# Substitutions in a nanobody against a mammalian interleukin

The starting design is a 115-residue nanobody modelled against the helices and an adjoining loop of a mammalian interleukin family protein. It meets them with its binding loops (CDR1, CDR2 and CDR3) and part of its framework. All structures and outcomes here are computed, and none has been checked by experiment.

Target sequence: MSTLMLLFCLLFLTDLSSSSAAEDNCSNFSITLPNMLRDLRAAFGKVKIYFQKRDKLETRLIDRSLLEDLKSYLGCQALSQMIKFYLEKVMPQAENEEGVKEKVGSLGDKLQILRLRLKRCHRFLPCEDESKVVNRVKDTYEKLQEQGVYKAMGDFDIFINYMEEYLTMQIQN

Starting nanobody: QLQLVESGGGLVQAGGSMRLSCAASRNIANFYVGWHRQAPGKQRELVAKINDEIITYADSVKGRFTISRDNTKNTVYLQMNSLKVEDTAVYYCAAYDNYGFEEYWGQGTQVTVSS

This is the structural model for those sequences.
């Protein structure tokens, strides 16, 4: 059982209005989230032209079906799986591109900071269900071989927007 | 809502030129806009796209086609030069906002290139 799940269980044993651990983690997150998203967008801006210019495929990898999963009861798992996909599959491959290794590394660092902050907030505890949409995104990425990295990195700004939509909804709820 | 209306298609001889227009019902400066095409019996493919100043072309049209945008007229153009028979297709204009929440498509315009 993760440390985050243990914190979530403890919060269920106490009045939600009086739980200091959950409020501290999620309150700090809601205050800092706009800055973290701004930092992500700024870091992406340094590689945006490189990847989007090289993405020549018709359809988006990050499309409406992913947004629908993020808004569903699978939202927690879908977000967690997509962040993992970018950090562990896409960005390591993107760092192989000439002239952008350090810029992609910086973007990955910003996304990793966001991932760590999400794990501290009990509203984002591990989810049991698997997102079929995210699995299809990963499968499509692999089938595209070299073109996959351009597509996935080129769509990263749309992914940031989808994260913002999901996280804003979760903070207000 | 955003409405997209393509125009400018028709019949043209190989080696000729044609310009397609995509008129938007409102300002599209902050939209990702692209031209796509679908030949009979084939999958739809990207032809060209424009996002801010980032322009991308399919390899099959690079050097022959030019995408441009006139934000004062809410219109995106596709200038097609040195046309080939294999360019025969229905051409679609598509746009989505910078946040990617909504996607809009035109009805399409037929381009036929005769030998």
């Amino acid at each position: 059982m993760s440390t985050l799940m243990l914190l979530f269980c403890l919060l269920f044993l106490t009045d939600l209005s009086s739980s200091s651990a959950a409020e501290d983690n999620c309150s700090n997150f809601s205050i800092t989230l706009p800055n973290m998203l701004r930092d992500l967008r700024a870091a992406f801006g340094k590689v945006k032209i490189y990847f989007q210019k090289r993405d020549k495929l018709e359809t988006r990898l990050i499309d409406r079906s992913l947004l629908e999963d993020l808004k569903s009861y699978l939202g927690c798992q879908a977000l967690s799986q997509m962040i993992k996909f970018y950090l562990e599959k896409v960005m390591p491959q993107a760092e192989n591109e000439e002239g952008v290794k350090e810029k992609v590394g910086s973007l990955g660092d910003k996304l990793q900071i966001l991932r760590l902050r999400l794990k501290r907030c009990h509203r984002f505890l591990p989810c049991e269900d698997e997102s079929k949409v995210v699995n299809r995104v990963k499968d499509t990425y692999e089938k595209l071989q070299e073109q996959g990295v351009y597509k996935a990195m080129g769509d990263f700004d749309i992914f940031i927007n989808y994260m913002e939509e999901y996280l804003t909804m979760q903070i207000q709820n | 809502q955003l409405q997209l209306v393509e125009s400018g298609g028709g019949l043209v001889q190989a080696g000729g030129s044609m310009r397609l227009s995509c008129a938007a019902s409102r300002n599209i400066a902050n939209f990702y806009v692209g031209w796509h095409r679908q030949a009979p019996g084939k999958q739809r493919e990207l032809v060209a796209k424009i996002n801010d100043e980032i322009i991308t072309y399919a390899d099959s049209v690079k050097g022959r086609f030019t995408i441009s945008r006139d934000n004062t007229k809410n219109t995106v153009y596709l200038q097609m030069n040195s046309l080939k028979v294999e360019d025969t297709a229905v051409y679609y204009c598509a746009a989505y906002d910078n946040y990617g929440f909504e996607e809009y498509w035109g009805q399409g315009t037929q381009v036929t290139v005769s030998s």

Numbering is sequential along each chain and follows no antibody scheme. In CDR2, Ile54 rests on the target helix spanning Lys48 to Lys53. The framework covers the target loop around Asp55, Lys56 and Glu58. CDR1 reaches target Asp157, while Phe101 of CDR3 lies against target Leu67, Tyr162 and Glu165.

Each mutant is made from the template, meaning the best design so far, and is compared with it.

## Asparagine 51 to valine

Problem: What happens on changing asparagine 51 to valine in CDR2?

Solution: Predicted affinity is much lower, and the template stays. Asn51 hydrogen-bonds to target Gln52, whereas the mutant cannot be placed reliably. A branched, nonpolar side chain may fit poorly in this polar spot.

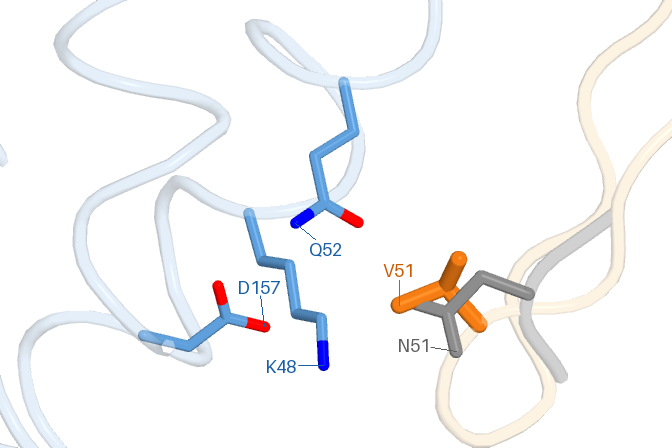
Asparagine 51 to valine near target Lys48, Gln52 and Asp157, with the old side chain gray, the new one orange and target residues blue. The close-ups each come from a single predicted structure, whose polar contacts are dashed; a bond that most other predictions lack is treated as absent in the text.

## Aspartate 52 to asparagine

Problem: How does aspartate 52 to asparagine, also in CDR2, fare?

Solution: It comes out behind in the prediction and is dropped. Asp52 forms a salt bridge with target Lys48, and with the neutral amide the nanobody's placement becomes uncertain. Losing the charge may matter in this template, but that does not establish a general need for it.

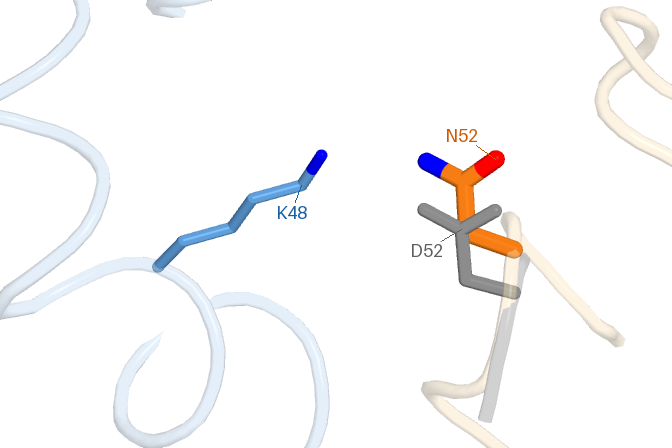
Aspartate 52 to asparagine beside target Lys48.

## Tyrosine 99 to lysine

Problem: What does tyrosine 99 to lysine do in CDR3?

Solution: This substitution is predicted to improve binding, so Lys99 enters the template. Both side chains lie against target Asn161, and the contacts therefore leave the gain unexplained. Lysine's long hydrocarbon stem can apparently take over the packing of the ring.

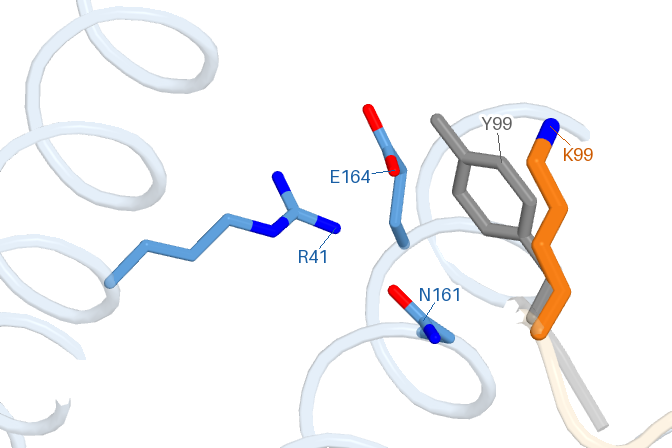
Tyrosine 99 to lysine with target Arg41, Asn161 and Glu164.

## Asparagine 51 to tryptophan

Problem: What follows from changing asparagine 51 to tryptophan in CDR2?

Solution: The mutant is far inferior by the score, and Asn51 stays. The template's hydrogen bond to target Gln52 gives way to a complex too uncertain to interpret. Since valine also fares badly, the position seems to prefer a compact polar side chain.

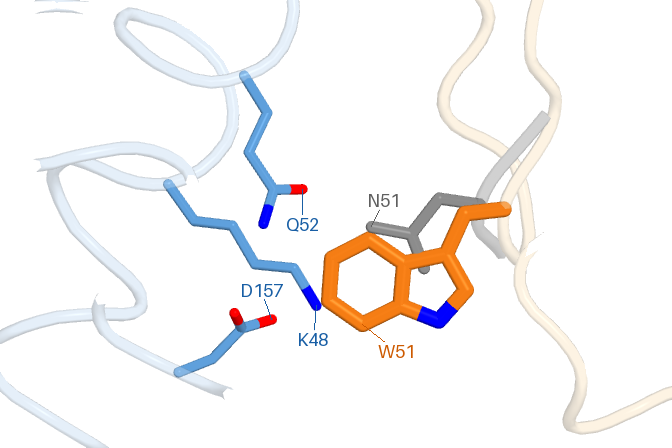
Asparagine 51 to tryptophan, overlaid on the earlier design's pose, with target Lys48, Gln52 and Asp157.

## Tyrosine 57 to threonine

Problem: How does the design respond to tyrosine 57 to threonine in CDR2?

Solution: Predicted affinity is higher, and Thr57 is carried forward. Either residue only grazes target Lys56, so direct contacts do not explain the result. Binder Asn51 even loses its hydrogen bond to target Gln52, which suggests that its value goes beyond that bond.

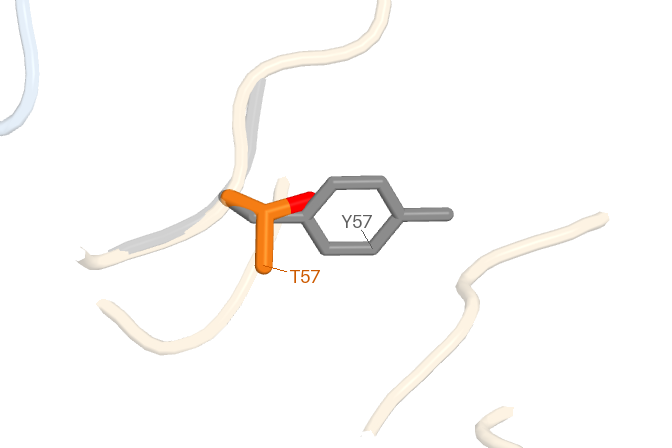
Tyrosine 57 to threonine, with no target residue near enough to draw.

## Tyrosine 32 to arginine

Problem: In CDR1, what is the effect of tyrosine 32 to arginine?

Solution: It is predicted to boost binding, and Arg32 joins the template. Tyrosine hydrogen-bonds to target Asp157, whereas arginine forms a salt bridge with it and also leans on target Ile158. A positive tip on a long stem plausibly suits an acid with a hydrophobic neighbour. Elsewhere, binder Asn51 regains its bond to target Gln52, and binder Glu102 pairs with target Arg64.

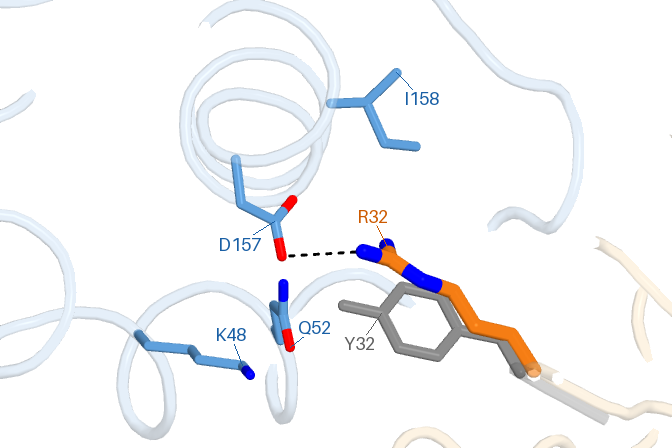
Tyrosine 32 to arginine among target Lys48, Gln52, Asp157 and Ile158.

## Tyrosine 96 to asparagine

Problem: Where does tyrosine 96 to asparagine, in CDR3, leave the design?

Solution: The prediction is about level, so the template is kept. Tyrosine rests against target Arg60, which the shorter asparagine hardly reaches. Binder Arg44 gains packing against target Glu58, while binder Glu102 loses its salt bridge to target Arg64. These changes may offset one another.

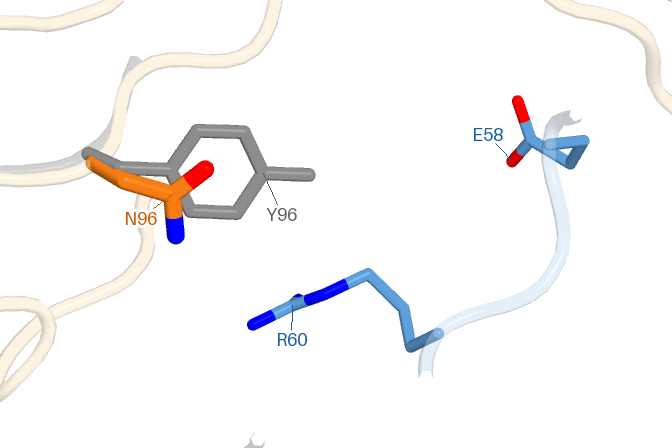
Tyrosine 96 to asparagine near target Glu58 and Arg60.

## Threonine 56 to aspartate

Problem: What comes of changing threonine 56 to aspartate in CDR2?

Solution: The substitution is predicted to impair binding severely and is discarded. Threonine hydrogen-bonds to the backbone of target Gln52 and lies against target Lys56. Aspartate trades these contacts for a salt bridge with that lysine.

Its neighbours shift too. Binder Leu46 leaves target Lys56, binder Lys49 loses its salt bridge to target Asp55, and binder Arg32 approaches the like-charged target Lys48. There are gains, including a salt bridge from binder Glu53 to target Lys48, but the rearrangement appears to cost more than the new pairs return.

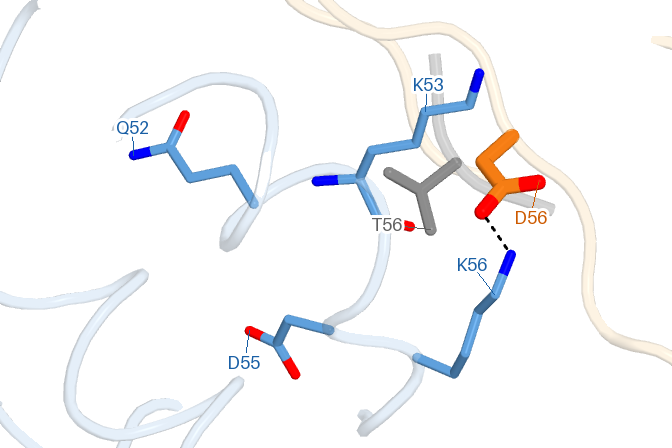
Threonine 56 to aspartate with target Gln52, Lys53, Asp55 and Lys56.

## Threonine 56 to alanine

Problem: How does threonine 56 to alanine compare with the template?

Solution: Predicted affinity is essentially unchanged, and Thr56 remains. Alanine sits against target Lys53 and lacks the hydrogen bond to target Gln52, so that bond seems dispensable. The backbone of binder Asn98 gains a bond to target Asn161, while salt bridges from binder Asp52 to target Lys48 and binder Glu102 to target Arg64 disappear.

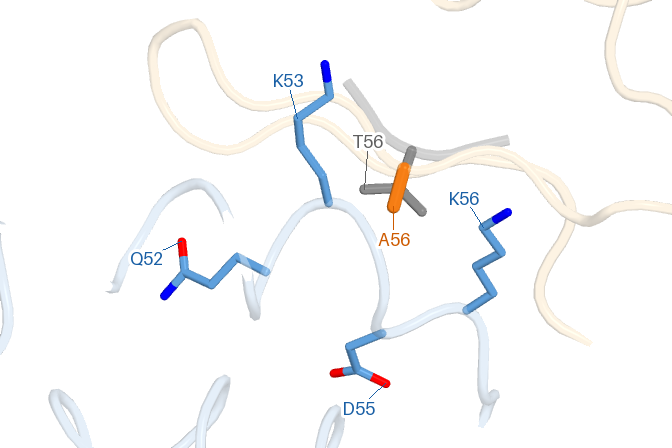
Threonine 56 to alanine beside target Gln52, Lys53, Asp55 and Lys56.

## Threonine 56 to tryptophan

Problem: What does threonine 56 to tryptophan do at the same site?

Solution: This mutant comes out far behind in the prediction and is set aside. No dependable arrangement replaces the one in which threonine meets target Gln52 and Lys56. With alanine tolerated and aspartate disfavored, the site probably suits a small, uncharged residue.

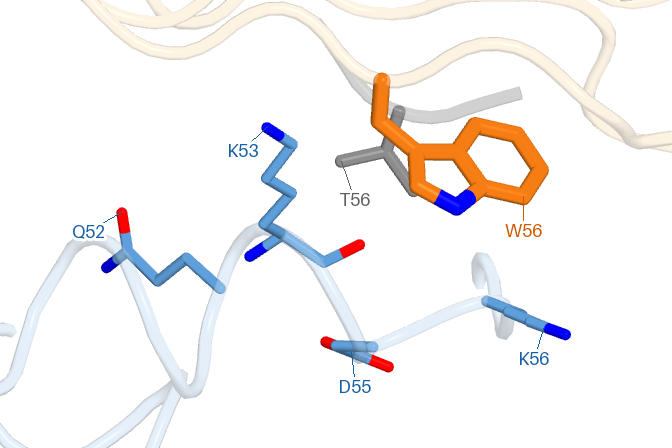
Threonine 56 to tryptophan near target Gln52, Lys53, Asp55 and Lys56.

## Isoleucine 54 to glycine

Problem: What is the result of isoleucine 54 to glycine in CDR2?

Solution: It is predicted to diminish binding sharply, so Ile54 stays. Isoleucine nestles against target Lys48, Ile49, Gln52 and Lys53, while glycine keeps no lasting contact. Binder Asn51 and Thr56 also lose their hydrogen bonds to target Gln52, and binder Asp52 its salt bridge to target Lys48. The hydrophobic side chain likely anchors the loop and positions its polar neighbours.

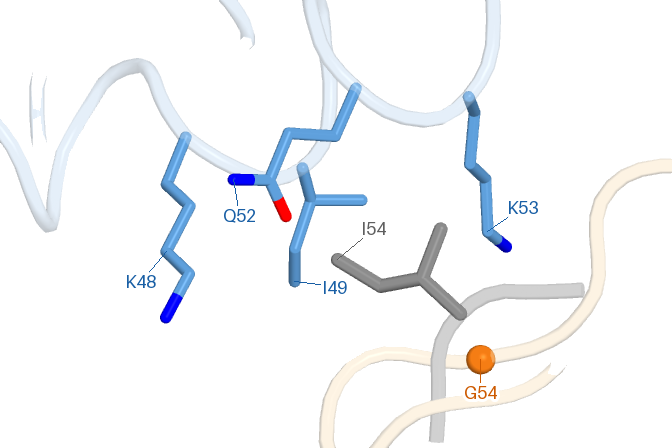
Isoleucine 54 to glycine with target Lys48, Ile49, Gln52 and Lys53.

## Glutamate 53 to aspartate

Problem: How does glutamate 53 to aspartate, in CDR2, turn out?

Solution: The two designs are about equal by the score, and the template stands. Neither side chain holds a consistent contact with the target, which may be why shortening it while keeping the charge matters little.

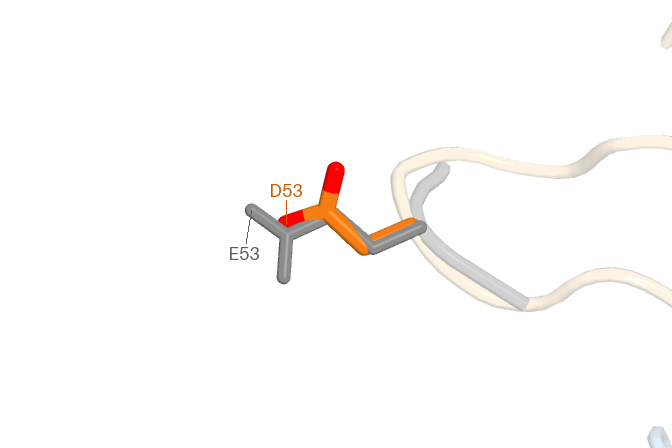
Glutamate 53 to aspartate, with no target residue within drawing range.

## Glycine 100 to tyrosine

Problem: What happens with glycine 100 to tyrosine in CDR3?

Solution: Predicted affinity is lower, and Gly100 is retained. Its backbone hydrogen-bonds to target Arg60 and Tyr162, whereas tyrosine merely brushes target Leu67. Binder Lys99 loses its backbone bond to target Asn161, and binder Phe101 lifts off target Glu165. Binder Arg32 gains contacts with target Gly154 and Asp155 but nears the positive target Arg60. Glycine probably allows a close backbone approach that a ring prevents.

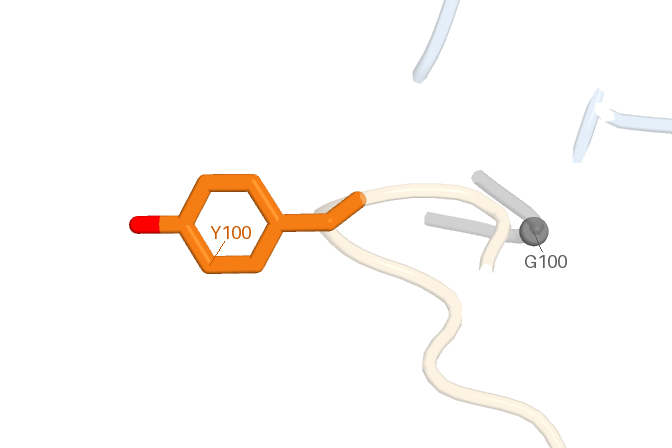
Glycine 100 to tyrosine, with the old binder overlaid on the new pose and no target residue near enough to draw.

## Arginine 32 to leucine

Problem: How does arginine 32 to leucine fare in CDR1?

Solution: By the score it is far inferior, so Arg32 stays. Arginine pairs with target Asp157 and touches target Ile158, but the leucine mutant has no trustworthy placement. Tyrosine and arginine can both bond to the aspartate and leucine cannot, suggesting that hydrophobic bulk alone is insufficient.

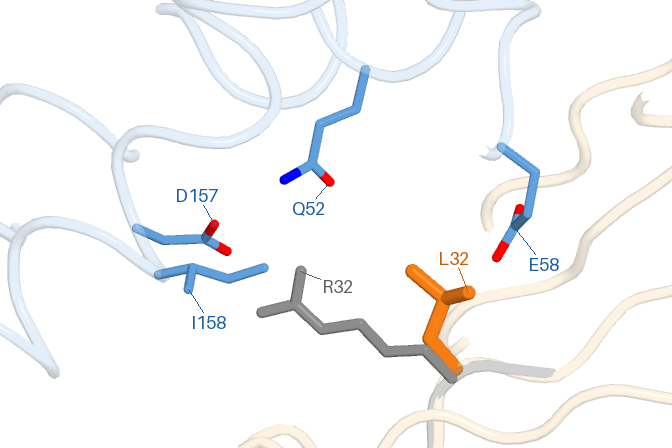
Arginine 32 to leucine, overlaid on the earlier design's pose, with target Gln52, Glu58, Asp157 and Ile158.

## Tyrosine 96 to leucine

Problem: What follows from tyrosine 96 to leucine in CDR3?

Solution: The mutant comes out ahead in the prediction and becomes the template. Leucine preserves the packing against target Arg60, and binder Arg44 now also presses against target Glu58. Asparagine allows the same added contact but nearly loses target Arg60, so a medium-sized hydrophobic residue may be what permits both.

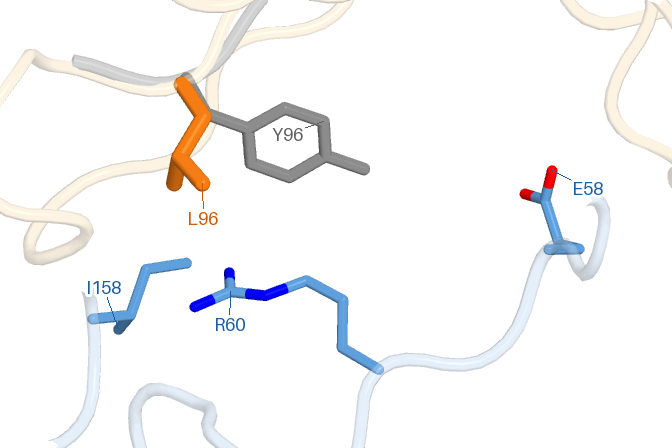
Tyrosine 96 to leucine among target Glu58, Arg60 and Ile158.

## Threonine 57 to tryptophan

Problem: What is the effect of threonine 57 to tryptophan in CDR2?

Solution: Predicted binding holds roughly steady, and Thr57 is kept. Both residues only skim target Lys56. The position seems to have room for bulk, so size alone is unlikely to explain threonine's earlier advantage over tyrosine.

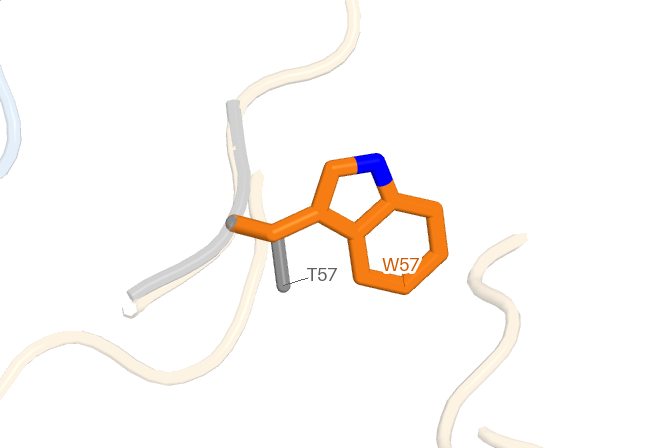
Threonine 57 to tryptophan, with no target residue close enough to show.

## Aspartate 52 to glutamine

Problem: How does the design respond to aspartate 52 to glutamine in CDR2?

Solution: The mutant roughly ties with the template in the prediction and is not adopted. Glutamine gives up the salt bridge to target Lys48 and finds no stable partner, so the bridge appears optional here. The contacts do not explain why asparagine fares worse, though that substitution is made in an earlier template.

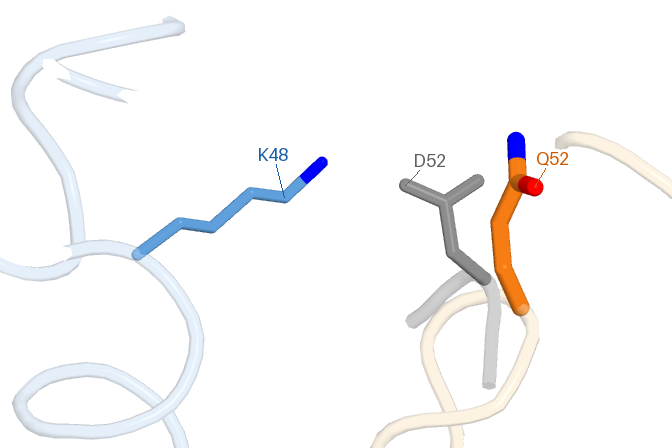
Aspartate 52 to glutamine beside target Lys48.

## The final design and what the target wants

The best design combines tyrosine 32 to arginine, tyrosine 57 to threonine, tyrosine 96 to leucine and tyrosine 99 to lysine. It is far superior to the starting nanobody by the score, and its interface is modelled with confidence.

Final nanobody: QLQLVESGGGLVQAGGSMRLSCAASRNIANFRVGWHRQAPGKQRELVAKINDEIITTADSVKGRFTISRDNTKNTVYLQMNSLKVEDTAVYYCAALDNKGFEEYWGQGTQVTVSS

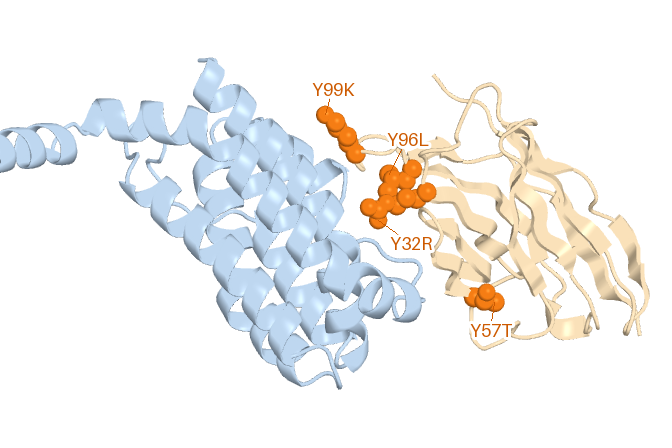
The whole final complex, with the target pale blue, the binder pale orange and side chains that differ from the start as orange spheres.

The predictions favor a hydrophobic anchor at binder position 54, with asparagine at 51 and a small, uncharged residue at 56, all facing the helix around target Gln52. Binder position 32 needs a partner for target Asp157, and arginine is the best of those tried. In CDR3, they favor leucine at 96, lysine at 99 and glycine at 100. Binder positions 53 and 57 allow some variation, and the evidence at 52 is mixed.

The modelled interface also uses binder Phe101 and Glu102, along with framework salt bridges and packing at the target loop from Asp55 to Glu58, although no mutant tests these residues.

The substitutions to avoid, according to the predictions, are valine or tryptophan at binder position 51, leucine at 32, glycine at 54, an acid or a large ring at 56, and tyrosine at 100. A new salt bridge does not by itself raise predicted affinity, so it should be judged together with what happens to the contacts around it.